Mutations in a minibinder designed against TatB

The target is the preprotein translocase subunit TatB from Hyphomicrobiales.

Target sequence: MNGTGGPADILLDLRGLKCPLPVLHTRKALARAAGGTRIIVRCTDPMSAIDIPHLAHETGARLEEKTQAEGVLTFRLVAPGPVSGER

Starting binder: GESIEEAIEKFVKLLREALKNSKEREKLVESARESLRNALRMIKDPDEDPEDKREMLKIVMRTLSFIAELTGNPKVIEYSKVISKAFRKLLQ

The predicted pose of the binder on its target:
Amino acid sequence: MNGTGGPADILLDLRGLKCPLPVLHTRKALARAAGGTRIIVRCTDPMSAIDIPHLAHETGARLEEKTQAEGVLTFRLVAPGPVSGER
Amino acid sequence: GESIEEAIEKFVKLLREALKNSKEREKLVESARESLRNALRMIKDPDEDPEDKREMLKIVMRTLSFIAELTGNPKVIEYSKVISKAFRKLLQ
Repeated sequence: MNGTGGPADILLDLRGLKCPLPVLHTRKALARAAGGTRIIVRCTDPMSAIDIPHLAHETGARLEEKTQAEGVLTFRLVAPGPVSGER
Repeated sequence: GESIEEAIEKFVKLLREALKNSKEREKLVESARESLRNALRMIKDPDEDPEDKREMLKIVMRTLSFIAELTGNPKVIEYSKVISKAFRKLLQ
């Protein structure tokens, strides 16, 4: 039985912060997280639309989702590492 | 020569002038200013991990290069390189 949550989603509320702070905080969270952990990043810096996807590519994190509402960019990332893939 | 703080303000001035017909001009200009000031604070902080300083500099310079290219303005593009050189020198 899997009654405890798996890796808990990590929420990074980075609204109001400007480059490079959203990327640096996200990088540190990705580096500390076990592979497969989901990290939700919220930003208002328009440069995050470029920076966060690039960070995901550089670190091997998977960018599952990017949404934007009311000036807030929300990214759903999966921390890198041996992710259980379904092949 | 020119202090890095003076270089930051010159870049910000050039960027503002290049973006004068943009609806989001001030938001982008302030983001660029804060980004450069954050980078300076981190580089000068002796408690920051040297690898973090190098990664931060890559992020900031990439973002500024992208912004400079978006302007299409040769002065902004050239001065972004001046800023990059100044920050790399400071990091050494």

None of these binders has been made or assayed; all structures and effects on binding are predictions.

The first mutant is L28A+M56L. Binder Leu28, in helix 2, grazes target Pro46 and Met47, while Met56, in helix 3, rests against target Pro20. The pair is predicted to weaken binding and is dropped. The binder has no reliable placement, so neither mutation can be singled out.

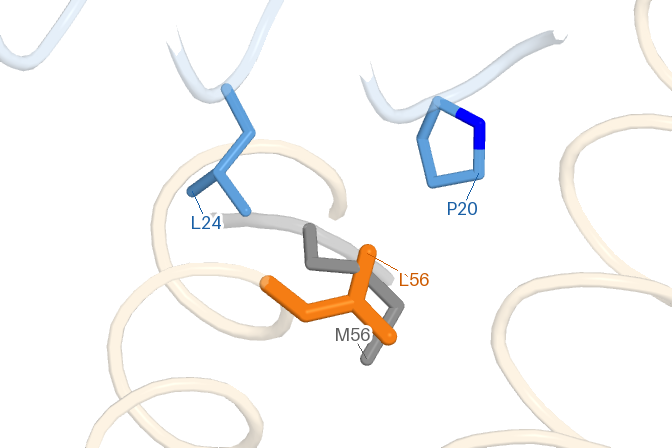
M56L near target Pro20 and Leu24, with the old side chain gray, the new one orange and target residues blue. Throughout, dashed lines are the polar contacts of just the one model drawn; the discussion ignores those that don't recur across predictions.

L28K+R62Q changes the same leucine along with binder Arg62, which lies against target His54, hydrogen-bonds to it and forms a salt bridge with Glu58. Computed binding goes down, and the starting design stays. The geometry is uncertain, but a charge beside nonpolar residues and the loss of an ion pair are both plausible costs.

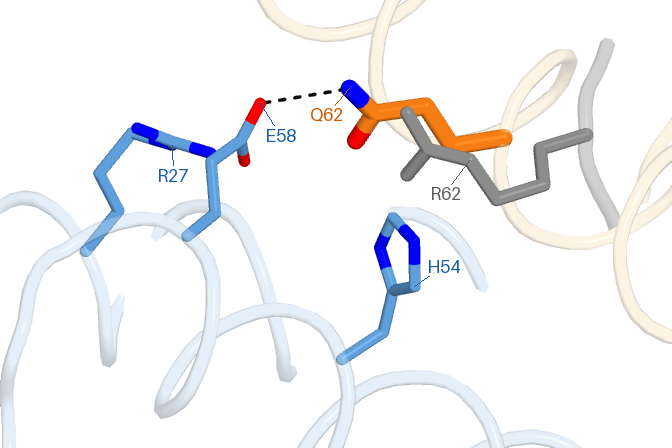
R62Q near target Arg27, His54 and Glu58.

E55R reverses the charge of a helix 3 residue that just reaches target Arg27. Predicted binding is about the same, and the mutation is not kept. The new arginine lies along Arg27, where added contact may offset repulsion between like charges.

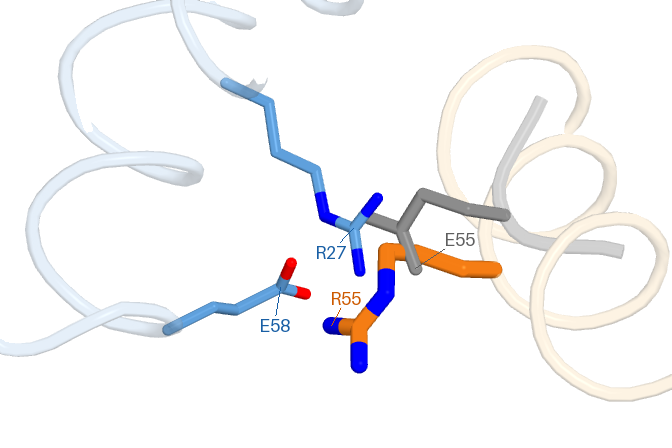
E55R near target Arg27 and Glu58.

In S31A+M56V, binder Ser31 starts out hydrogen-bonded to target Asp45, and Met56 touches target Pro20. This mutant is predicted to bind more tightly and becomes the working design. Ala31 meets target Met47, and Val56 keeps the proline contact. The hydrogen bond seems dispensable, and compact nonpolar groups may fit better, though the credit cannot be divided.

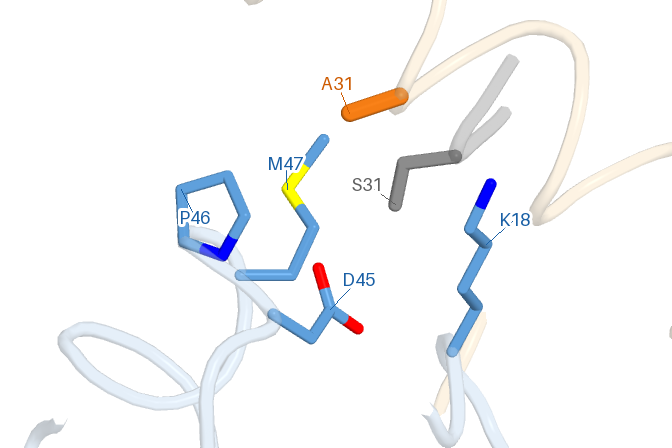
S31A near target Lys18, Asp45, Pro46 and Met47.

S35G+I59L alters binder Ser35, which sits against target Cys19, and Ile59, which covers target Pro20, Val23 and Leu24. It is a better predicted binder, and both mutations are carried forward. Gly35 only brushes Cys19 and Pro20, while Leu59 touches Pro20, Val23 and Asp51. Binder Met42 and Val56 now reach target Leu24, and Ala31 reaches Pro46, though binder Asp52 leaves Leu24 and Val60 leaves Pro20. Together the mutations may let the helices settle more snugly.

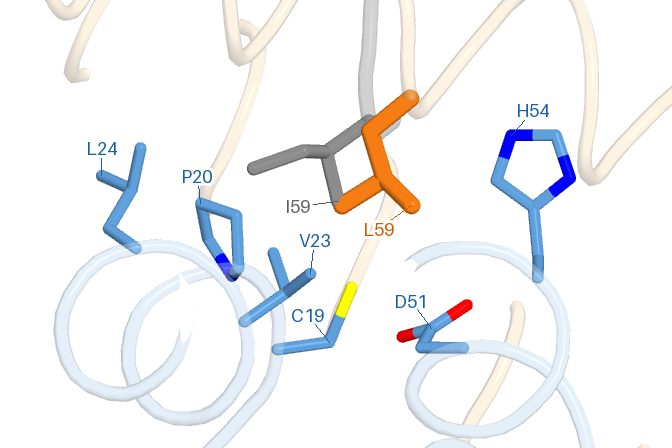
I59L near target Cys19, Pro20, Val23, Leu24, Asp51 and His54.

A39S adds a hydroxyl to a helix 2 residue in faint contact with target Pro20. It is predicted to strengthen binding and joins the working design. Ser39 only skims target Cys19 and Pro20, so the contacts do not explain the gain.

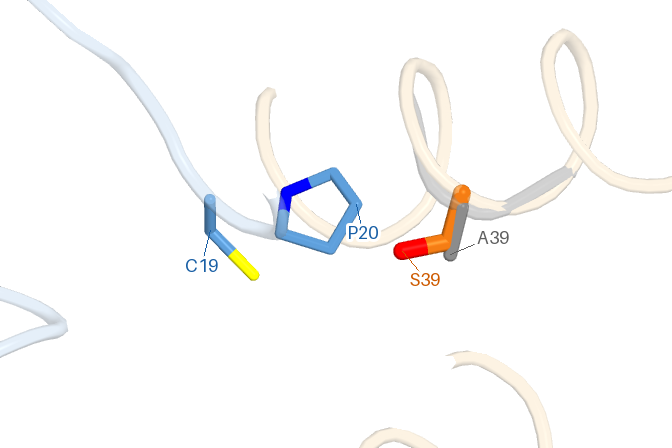
A39S near target Cys19 and Pro20.

G35E+D52A replaces binder Gly35, which grazes target Cys19, and Asp52, the salt-bridge partner of target Lys28. Computed binding falls sharply, and the pair is discarded. No dependable arrangement emerges. Glutamate may be too large for the space beside Cys19, and alanine cannot pair with the lysine; either could matter.

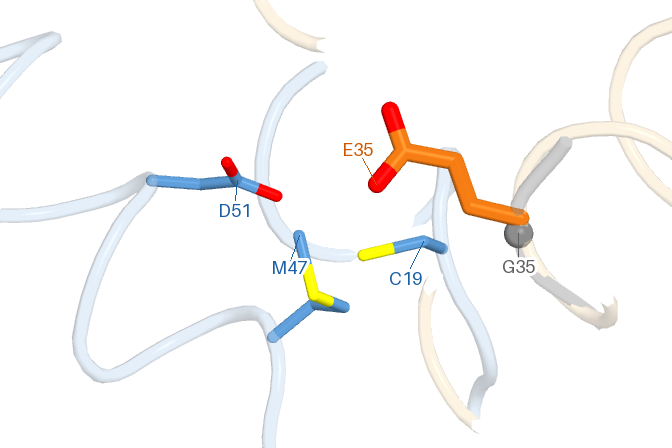
G35E near target Cys19, Met47 and Asp51.

A32G removes a binder methyl group that leans on target Met47. Predicted binding hardly changes, and alanine stays. Glycine retains only a slight touch on the methionine, suggesting that this contact contributes little.

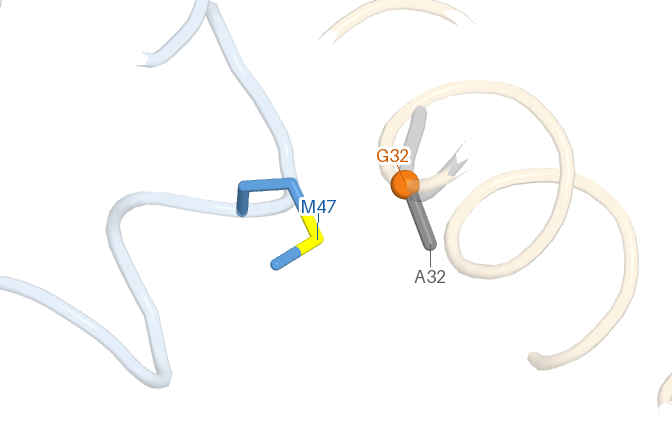
A32G near target Met47.

In A31K+N38Y, the binder's Ala31 nestles against target Pro46 and Met47, and its Asn38 hydrogen-bonds to the backbone of target Cys19. The mutant is a much poorer predicted binder and is set aside. Its position on the target is unresolved. Both replacements are bulkier and could crowd the interface, and tyrosine is unlikely to reproduce the short amide's hydrogen bond.

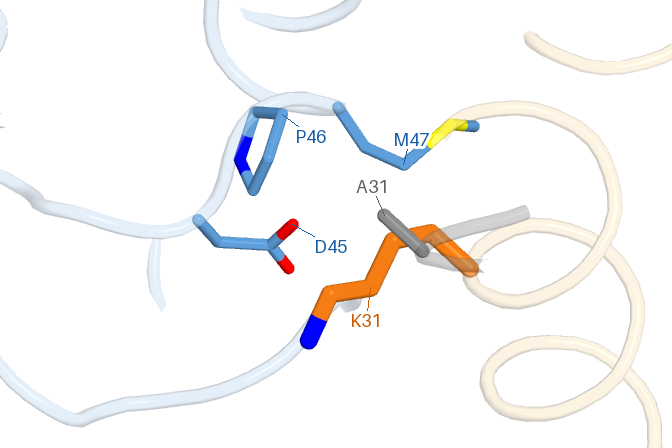
A31K near target Asp45, Pro46 and Met47.

I67F puts an aromatic ring in helix 3, where the isoleucine contacts target Ile50. Computed binding goes up, and the working design takes the mutation. Phe67 lies against target Met47, while binder Ala31 and Ala32 lose that residue and Thr63 loses its hydrogen bond to target Asp51. Binder Glu34 gains a salt bridge to target Lys18, Asp52 regains Leu24, and Arg62 hydrogen-bonds to His54. Aromatic rings pair well with methionine, which may explain the gain along with these wider shifts.

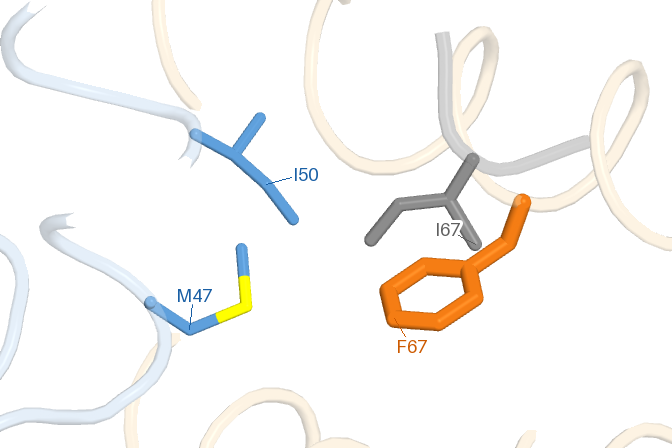
I67F near target Met47 and Ile50.

V56D+L59H changes binder Val56, in contact with target Pro20 and Leu24, and Leu59, in contact with Pro20, Val23 and Asp51. The mutant is predicted to bind more weakly and is not retained. His59 keeps the leucine's partners and hydrogen-bonds to Asp51, and binder Ala31 and Ala32 return to target Met47, but binder residues 52 and 56 both lose Leu24. Burying polar groups against a largely nonpolar patch probably costs more than the new bond repays.

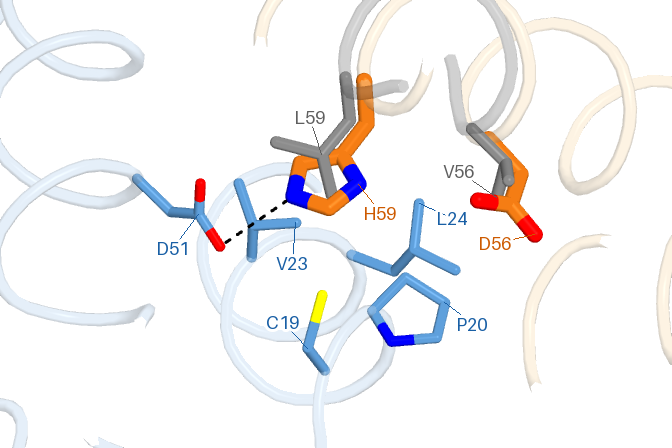
V56D+L59H near target Cys19, Pro20, Val23, Leu24 and Asp51.

K27I+E55N involves binder Lys27, at the fringe of target Pro46, and Glu55, which now lies along target Arg27 and near the like-charged Glu58. Predicted binding holds level, so the working design stands. Ile27 makes firmer contact with Pro46, and Asn55 stays on Arg27 without the repulsion, yet these apparent benefits bring no net gain.

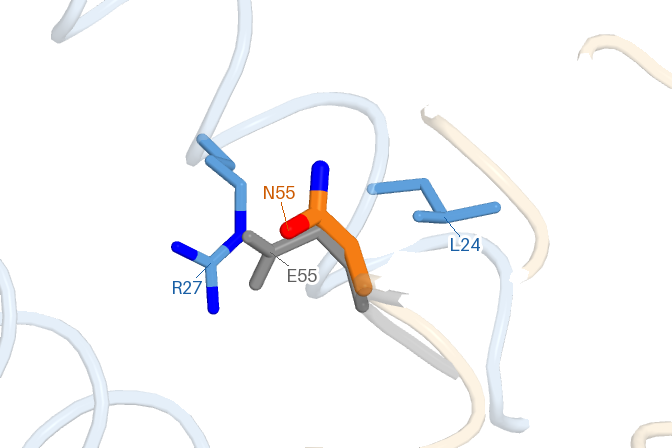
E55N near target Leu24 and Arg27.

T63N replaces a helix 3 threonine that by now only grazes target Met47 and Asp51. The computed effect is negligible, and threonine remains. Asn63 contacts Met47 and hydrogen-bonds to Asp51, a bond that perhaps only replaces those made with water.

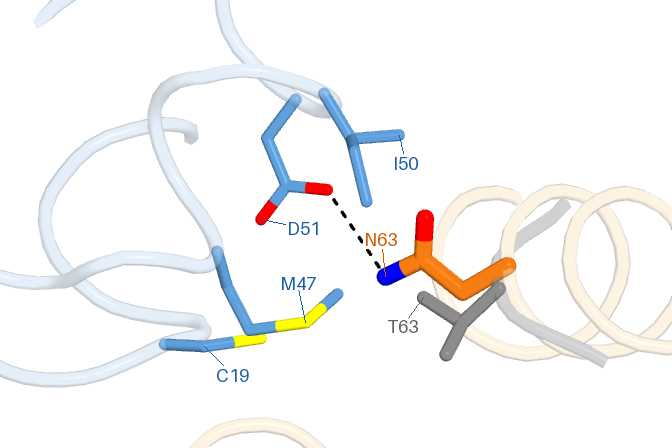
T63N near target Cys19, Met47, Ile50 and Asp51.

A31F+L59M changes binder Ala31, beside target Pro46, and Leu59, on target Pro20, Val23 and Asp51. The pair is predicted to weaken binding greatly and is rejected. Phe31 touches Asp45 and Pro46, and Met59 trades Val23 for Cys19. Binder Leu28 loses target Ile50, and Arg62 loses its hydrogen bond to target His54. The ring may wedge the surfaces apart, although the methionine could share the blame.

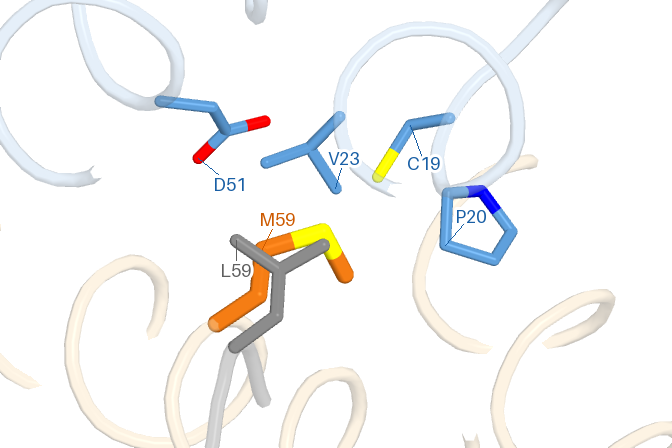
L59M near target Cys19, Pro20, Val23 and Asp51.

E55N+V76A alters binder Glu55, next to target Arg27 and Glu58, and Val76, a helix 4 residue with no lasting target contact. Computed binding is essentially unchanged, and neither mutation is adopted. Asn55 again lies along Arg27, Ala76 makes no steady contact, and binder Glu34 settles against target Lys18. Position 55 appears indifferent to charge.

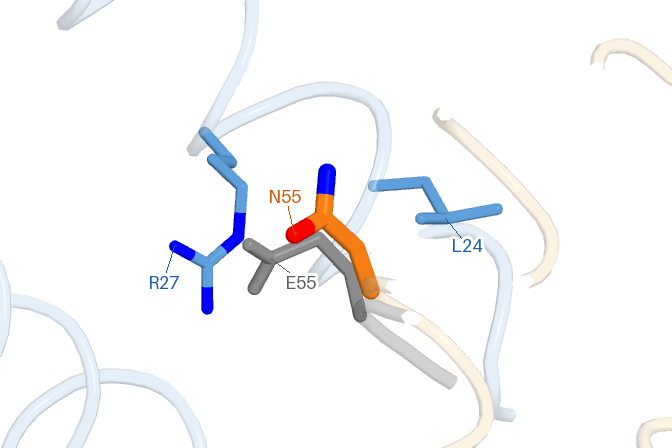
E55N near target Leu24 and Arg27.

L59R places a positive charge where binder Leu59 meets target Pro20, Val23 and Asp51. It is a poorer predicted binder, so leucine stays. Arg59 keeps those partners, adds Cys19 and forms a salt bridge with Asp51, but binder Phe67 loses target Met47. The ion pair probably does not compensate for burying a long, charged side chain and disturbing the packing nearby.

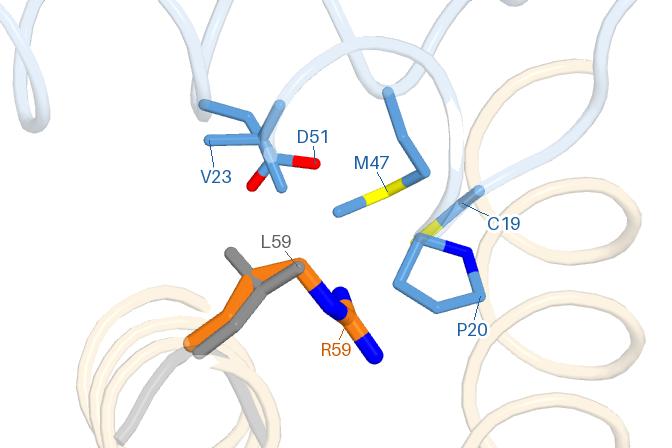
L59R near target Cys19, Pro20, Val23, Met47 and Asp51.

The best design overall is S31A+S35G+A39S+M56V+I59L+I67F. It has a confidently modelled interface and is predicted to bind far more tightly than the starting binder.

Final binder: GESIEEAIEKFVKLLREALKNSKEREKLVEAAREGLRNSLRMIKDPDEDPEDKREVLKLVMRTLSFFAELTGNPKVIEYSKVISKAFRKLLQ

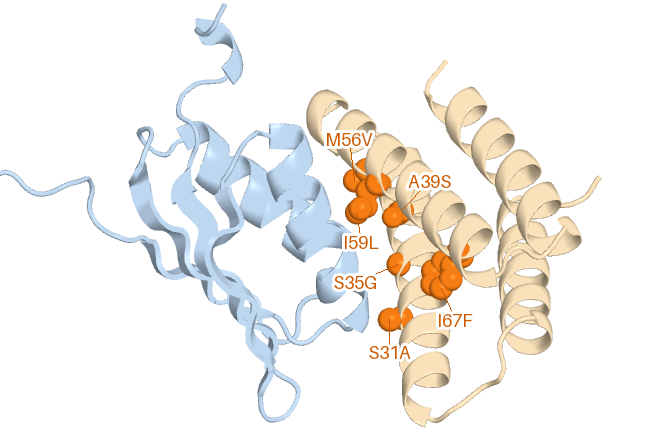
The final complex, with the target pale blue, the binder pale orange and side chains that differ from the start as orange spheres.

Against TatB, the predictions favor nonpolar cover for two patches. Binder Met42, Val56 and Leu59 cover the one formed by target Pro20, Leu21, Val23 and Leu24, while binder Leu28, Ala31, Phe66 and Phe67 cover target Pro46, Met47 and Ile50. An aromatic ring is favored at binder position 67 and serine at 39. Small residues appear best at 31 and 35, although these positions were only changed in pairs.

Polar contacts complete the interface: binder Glu34 with target Lys18, Asn38 with the Cys19 backbone, Asp52 with Lys28, and Arg62 with His54. Paired mutations that replace Asn38, Asp52 or Arg62 lower computed binding, so these are worth keeping. Binder positions 27, 32, 55, 63 and 76 appear tolerant of the changes tried. The predictions argue against bulk at 31 and 35, and against charged or polar groups at 56 and 59, even when residue 59 gains a bond to target Asp51.